Designing a minibinder against a Bacteroides DUF4248 protein

The surface this binder covers on its target, a DUF4248 domain-containing protein from Bacteroides, consists mainly of two loop regions and the helices beside them. It mixes hydrophobic side chains with histidines, threonines and exposed backbone. The binder has 93 residues and meets this surface with its second and third helices.

Target sequence: MIKVEKEVSNDYIIKGFKHFTQLATEYFQGHPDCNAARKRMRDTIDANLQLKAELTAASYTEHTTLLSPKMQQIIWAHWGPPIISLSENHANESDNKRV

Starting binder sequence: PSKFEIMYMLARELSRKASIFLDNLLAKNDLSESQKKELIELANSFFNALKNIGELIKEEFEKMTVKEIKQDFKNAEEAAKSDFTEVVKELKQ

Computed backbone of the complex, before any changes:
């Protein structure tokens, strides 16, 4: 029996289709708006010819707004999971001692 | 029609096309009930993403041309059909 693919090594799970902009904001959290994060992600993809070739084979284009699980796995293989940490205005108080 | 109306029409049309494609895959392949569940879960993630498209990416579509929007939906259709088909092949191994 083939199970739906699941990657849990860093608490990040690919559960199906995801919007490009959502993934871009997860990878590039320092940007003030979604368009900046999208552009950074597309530019970063374009700068890596192997990544772009693999994504293109999975039907990705520069206009893609909806990412299949396959596309997400390809990106994960190249970049690791997105760092989904303090995405709100609330910082973790237990970590305030760090420099 | 406005870009928003075009986006909405394309999302509904893609949802219908993908549903028909899914039904044909299910009808033409001898899948167990648990195998069908796995394919349907993938398809539901796609349909749910389409239902939410107006809320999640409206601002992005406003910056795109109508031609780019149409190409985006065509690429999404191809990706969905390819992924559904690949899952069926893996399930039948």
């Amino acid at each position: 029996m083939i199970k739906v693919e699941k990657e849990v090594s860093n608490d990040y799970i690919i559960k199906g289709f995801k919007h490009f902009t959502q993934l871009a904001t997860e990878y590039f959290q320092g940007h003030p708006d979604c368009n900046a994060a999208r552009k950074r992600m597309r530019d970063t993809i374009d700068a890596n010819l192997q990544l772009k070739a693999e994504l293109t084979a999975a039907s990705y284009t520069e206009h893609t707004t909806l990412l299949s699980p396959k596309m997400q796995q390809i990106i994960w293989a190249h970049w690791g999971p997105p760092i989904i940490s303090l995405s709100e205005n609330h910082a973790n108080e237990s970590d305030n001692k760090r420099v | 029609p406005s870009k928003f109306e075009i986006m909405y029409m394309l999302a509904r049309e893609l949802s219908r096309k993908a549903s028909i494609f899914l039904d044909n895959l299910l009808a033409k392949n001898d899948l167990s009930e648990s195998q069908k569940k796995e394919l349907i879960e993938l398809a539901n993630s796609f349909f749910n993403a389409l239902k939410n498209i107006g809320e999640l990416i409206k601002e992005e579509f406003e910056k795109m041309t109508v031609k780019e929007i149409k190409q985006d939906f065509k690429n999404a259709e191809e990706a969905a059909k390819s992924d559904f088909t690949e899952v069926v092949k893996e399930l039948k191994q």

All structures and effects on binding described here are computed, and none has been tested by experiment. Each trial makes one or two substitutions in the running best, initially the starting binder. Target residues are always marked as such, and all others belong to the binder.

1. Q: F46 in helix 2 rests against target F17, which A80 in helix 3 only grazes. What do F46I and A80R do together? A: They are predicted to impair binding and are dropped. The variant cannot be placed reliably on the target. Losing an aromatic ring or bringing a bulky charge beside a phenylalanine could each be responsible.

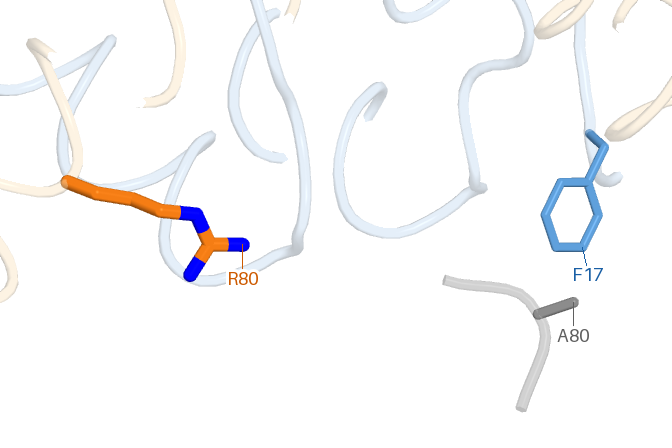
A80R near target F17, with the variant laid onto the earlier pose (old side chain gray, new orange, target residues blue). Throughout, dashed lines are the polar contacts of just the one model drawn; only those that persist from model to model count as bonds in the text.

2. Q: E78 in helix 3 brushes target S59. Does reversing its charge with E78K matter? A: The modelled interaction is about the same, and the starting binder stays. Lysine also just brushes the serine, suggesting a peripheral position that accepts either charge.

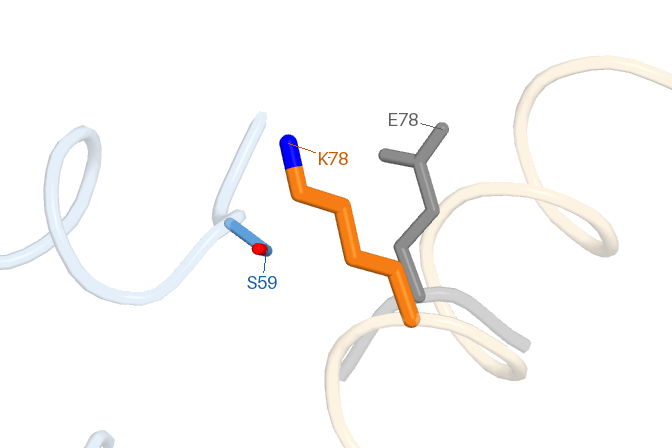
E78K beside target S59.

3. Q: E90, late in helix 3, lies against target I2. How does E90V fare? A: It is roughly level by the score and is not kept. Valine makes no lasting target contact, while A80 settles against target F17. The contact with target I2 appears dispensable.

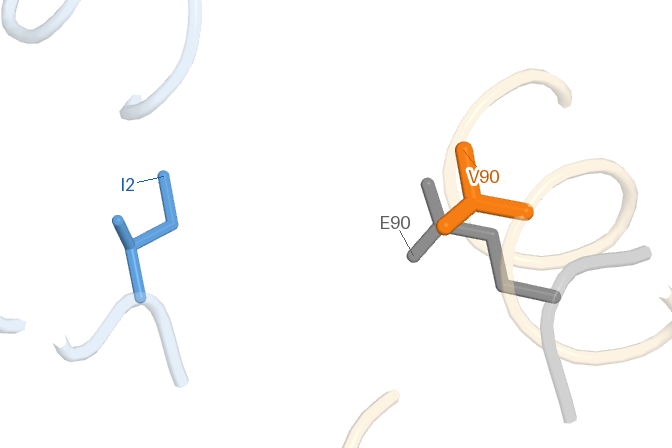
E90V with target I2.

4. Q: A76 in helix 3 scarcely reaches target L66. What follows from A76M? A: The modelled interaction gets much stronger, and this variant becomes the running best. Methionine packs against target L66 and A80 meets target F17, although D83 loses its hydrogen bond to target S68. The long, flexible side chain probably fills hydrophobic space that alanine leaves empty.

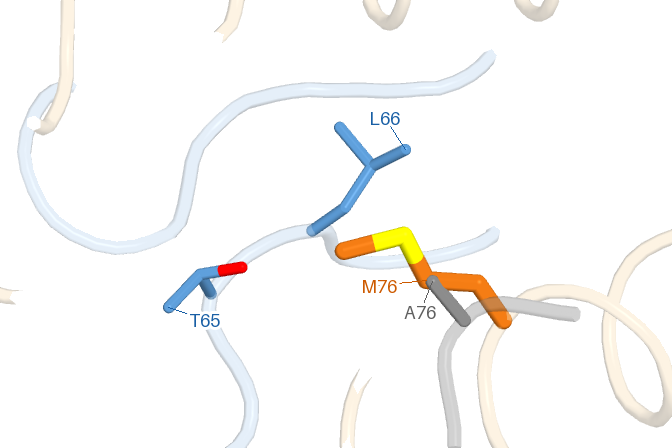
A76M with target T65 and L66.

5. Q: In helix 2, A49 sits against target L66 and L50 touches it lightly. What happens with A49V and L50F? A: The pair is expected to hurt badly and is discarded. No dependable bound arrangement emerges. Added bulk may hold the helix away from the target, but neither substitution is tested alone.

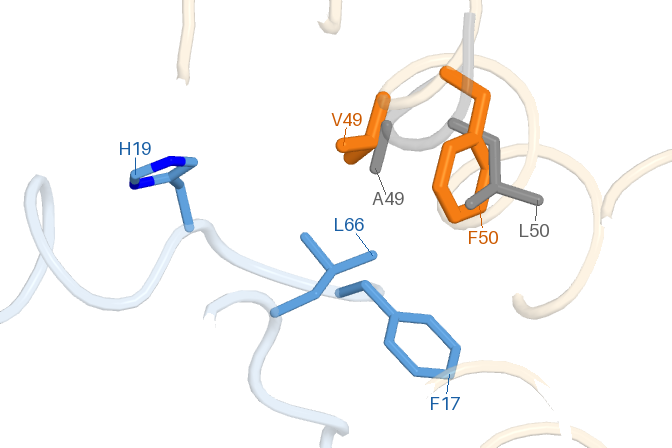
A49V and L50F with target F17, H19 and L66.

6. Q: A79 in helix 3 makes glancing contact with target A58, S59, S68 and M71. What is the effect of A79L? A: It is predicted to diminish binding sharply, so alanine stays. The binder's placement becomes uncertain. Several light contacts around an alanine may mark an enclosed space too small for leucine.

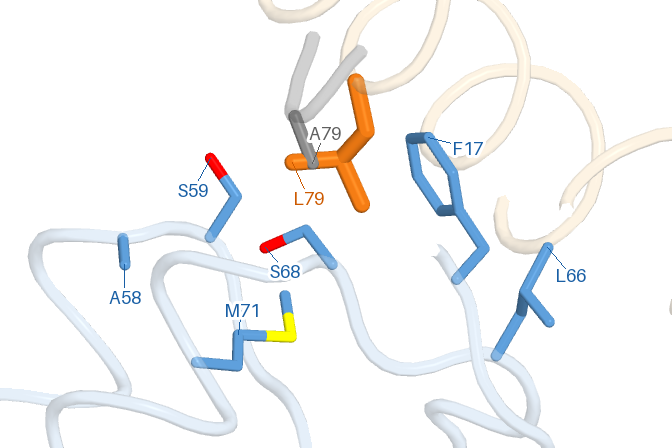
A79L among target F17, A58, S59, L66, S68 and M71.

7. Q: L56 in helix 2 leans on target H19, and E78 skims target S59. How do L56E and E78K perform together? A: They are predicted to improve binding, and both enter the running best. Each position keeps its contact, and E59 gains a salt bridge to target R38. Since E78K alone changes little in trial 2, L56E is the likelier contributor, perhaps because negative charge suits this region of the target.

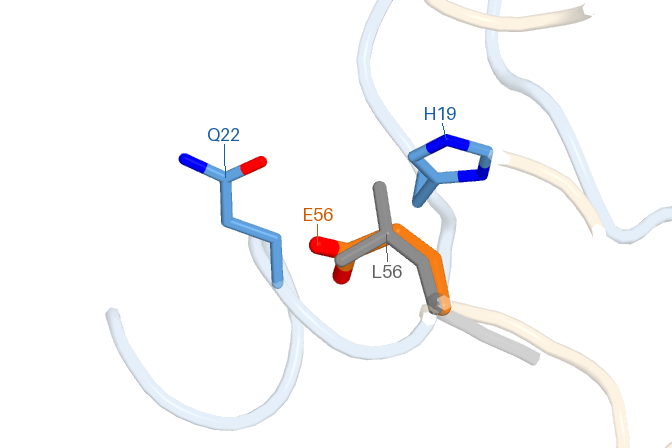
L56E with target H19 and Q22.

8. Q: A49 touches target L66 and hydrogen-bonds through its backbone to target H19, while E68 in helix 3 contacts and hydrogen-bonds to target H63. What comes of A49E with E68N? A: The variant is far inferior by the score and is set aside. It has no trustworthy docked position. Glutamate may force a charge against the target's leucine, and the shorter asparagine may miss the histidine, but the two effects cannot be separated.

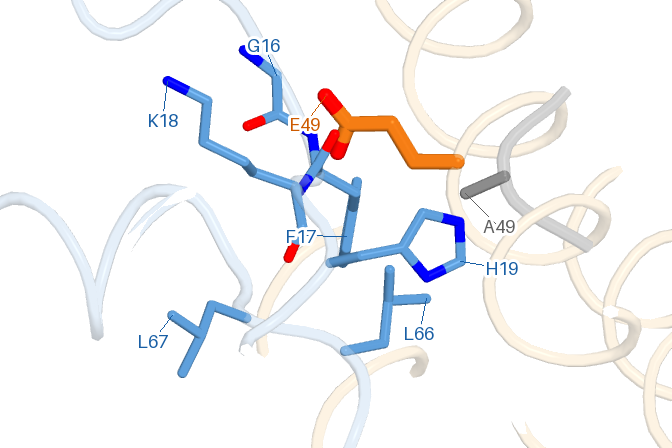
A49E, laid onto the earlier pose, with target G16, F17, K18, H19, L66 and L67.

9. Q: D72 in helix 3 packs against target T65 and hydrogen-bonds to its backbone and side chain. What does D72E, one methylene longer, do? A: The modelled interaction gets much weaker, and aspartate is retained. Both hydrogen bonds survive, while the packing shifts to target T64. These contacts hardly explain so large a loss, though the longer side chain may be strained in keeping the same bonds.

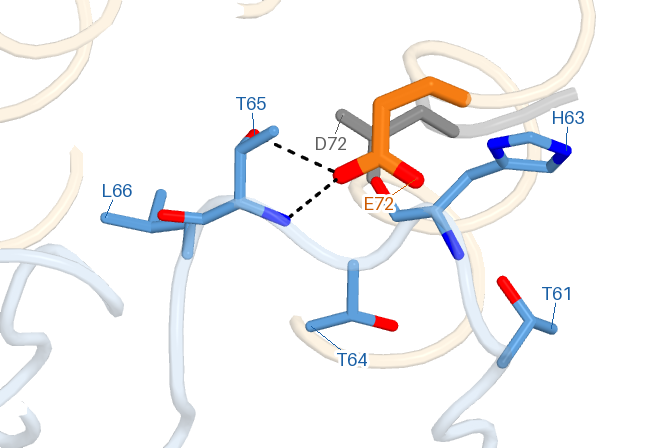
D72E with target T61, H63, T64, T65 and L66.

10. Q: I57 in helix 2 rests on target T65. How does I57E compare? A: It is predicted to boost binding greatly and joins the running best. Glutamate lies against target H19, F20, T21 and T65, and hydrogen-bonds to the backbone of target F20 and T21 and to that threonine's side chain. D83 also gains contact with target P69. The carboxylate probably caps the start of a target helix, satisfying exposed backbone NH groups as isoleucine cannot.

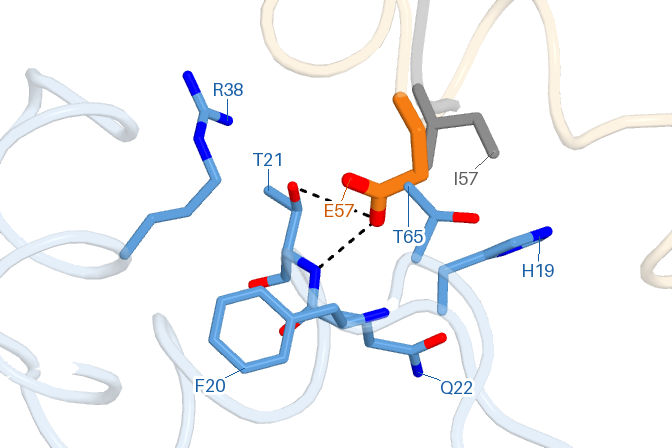
I57E with target H19, F20, T21, Q22, R38 and T65.

11. Q: N52 in helix 2 grazes target H19, while D72 contacts target T64 and T65 and forms two hydrogen bonds to the latter. What results from N52T plus D72Y? A: The pair is predicted to impair binding severely and is rejected. The complex is too uncertain for contacts to be read. Given trial 9, the large ring at position 72 is the main suspect, although N52T may contribute.

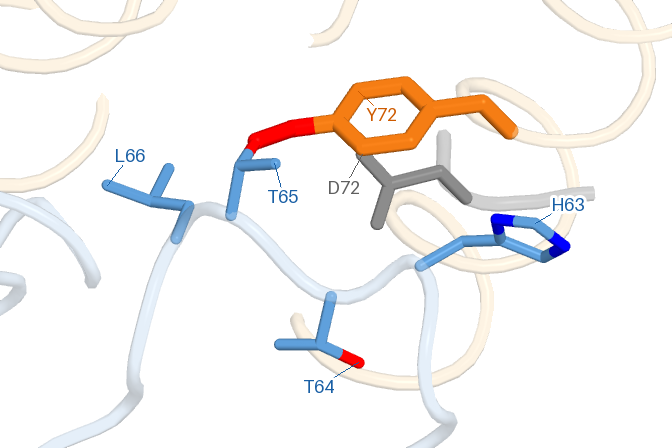
D72Y with target H63, T64, T65 and L66.

12. Q: D72 holds those same contacts, and N75 in helix 3 just reaches target S59 and T61. How do D72H and N75Y fare? A: Together they are inferior by the score, and neither is kept. Tyrosine packs against target S59 and T61, and E60 meets target T65. Histidine bonds to the side chain of target T65 but not its backbone, and E68 loses its hydrogen bond to target H63. The extra packing seems not to repay the lost bonds.

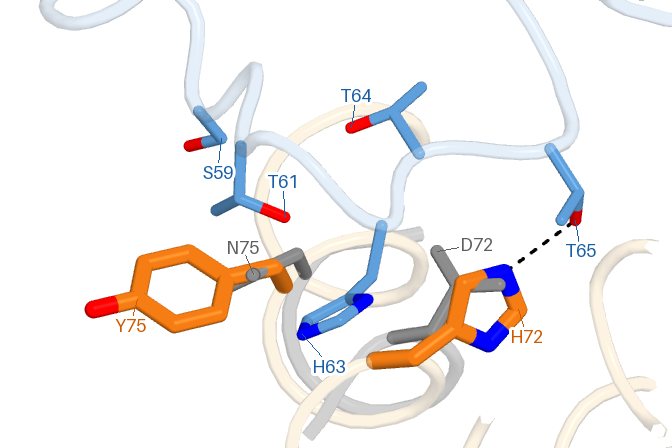
D72H and N75Y with target S59, T61, H63, T64 and T65.

13. Q: E86 in helix 3 has no persistent contact with the target. Does E86G make a difference? A: Predicted binding is essentially unchanged, and the running best stands. Glycine makes no regular contact either. It can destabilize helices, but no such cost is evident here.

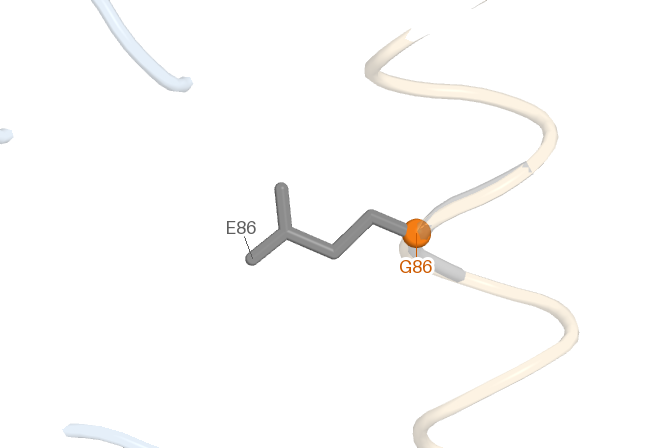
E86G, with the old binder laid onto the new pose and no target residue near enough to draw.

14. Q: E57 touches target H19, F20, T21 and T65, with hydrogen bonds to the middle two. What does shortening it by E57D do? A: This is expected to hurt, so glutamate remains. Aspartate hydrogen-bonds to target H19 and still touches target T65, but loses target F20 and T21. D72 also parts from target T64, and D83 from target P69. With the charge unchanged, shorter reach is the likely cause.

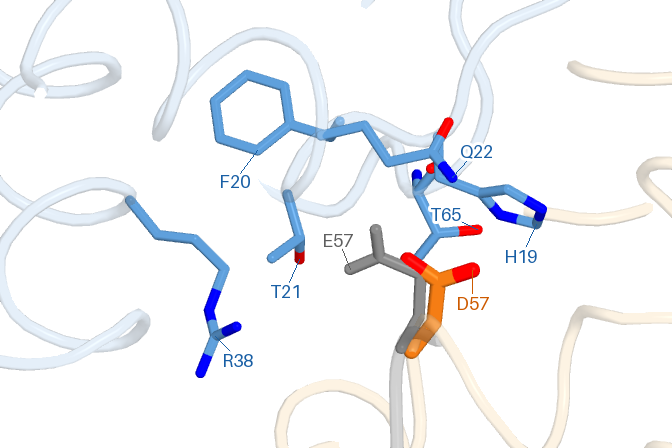
E57D with target H19, F20, T21, Q22, R38 and T65.

15. Q: N52 lightly touches target H19, and K63 in helix 2 hydrogen-bonds to target N35 near the like charge of target R38. What do N52L and K63Q bring? A: The variant is about even by the score and is not adopted. Leucine only brushes target H19, and glutamine only brushes target N35. Relief of charge repulsion may offset the lost hydrogen bond.

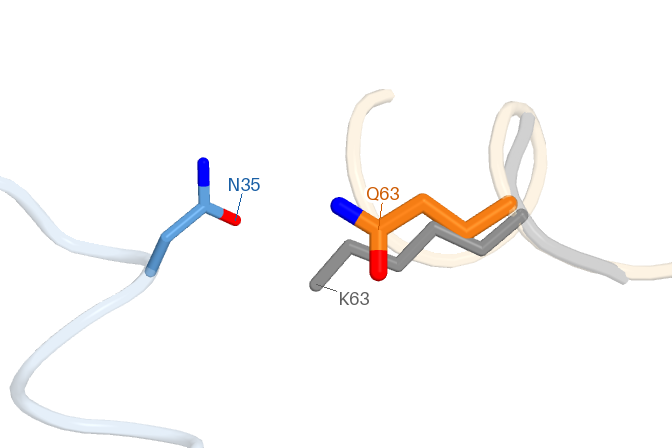
K63Q beside target N35.

16. Q: E59 in helix 2 forms a salt bridge with target R38. What is the effect of E59D? A: The modelled interaction holds roughly steady, and E59 stays. Aspartate keeps the salt bridge, though D72 loses contact with target T64. Here an acid of either length appears to serve.

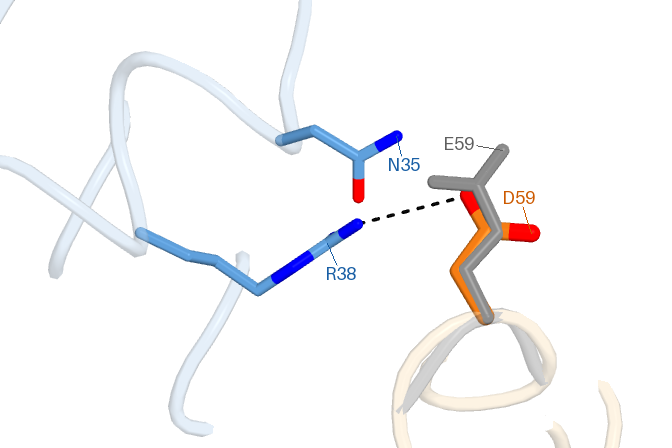
E59D with target N35 and R38.

17. Q: E56 lies against target H19, and E57 bonds to the backbone of target F20 and T21. How does E56L combined with E57D perform? A: The pair is predicted to diminish binding and is left out. Leucine still contacts target H19, and its backbone hydrogen-bonds to target T21. Aspartate bonds to target H19 and T21, but the bonds to the target backbone vanish, as does the contact of D83 with target P69. The resemblance to trial 14 suggests that E57D could account for the loss.

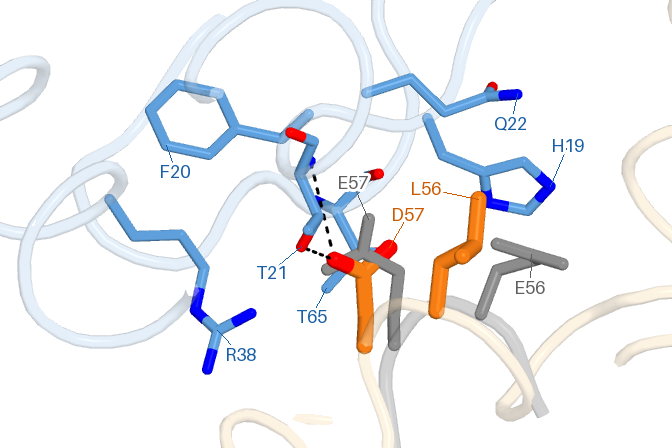
E56L and E57D with target H19, F20, T21, Q22, R38 and T65.

The best design overall comes from trial 10. It carries L56E, I57E, A76M and E78K, has a confidently modelled interface, and is far superior to the start by the score.

Final binder sequence: PSKFEIMYMLARELSRKASIFLDNLLAKNDLSESQKKELIELANSFFNALKNIGEEEKEEFEKMTVKEIKQDFKNMEKAAKSDFTEVVKELKQ

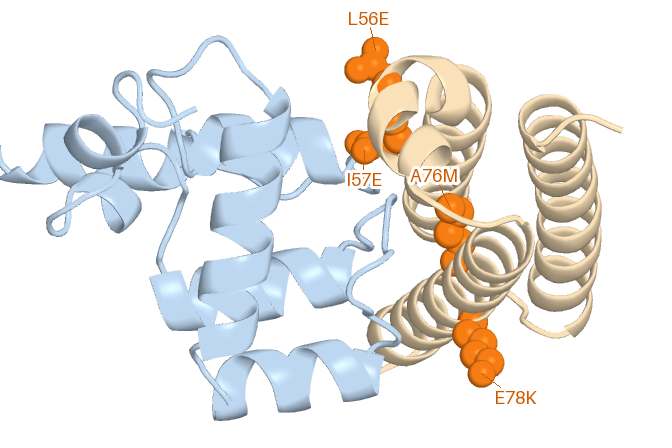
The whole final complex, with the target pale blue, the binder pale orange and side chains that differ from the start as orange spheres.

Against this target, the predictions favor a hydrophobic center flanked by precisely sized acids. L42, F46, A49, M76, A80 and F84 cover target F17 and L66, with methionine much preferred to alanine at position 76. Position 57 does best with a glutamate that reaches the backbone of target F20 and T21, and position 72 with an aspartate bonded to target T65. Further acids complement the surroundings: E56 meets target H19, E68 bonds to target H63, E59 pairs with target R38, and E60 pairs with target R38 and R42.

The predictions argue against shortening E57, enlarging D72 or putting leucine's bulk at position 79. Enlarging A49 and placing arginine at position 80 also look risky, though that evidence comes only from paired substitutions. Positions 78, 86 and 90 appear to leave room for variation.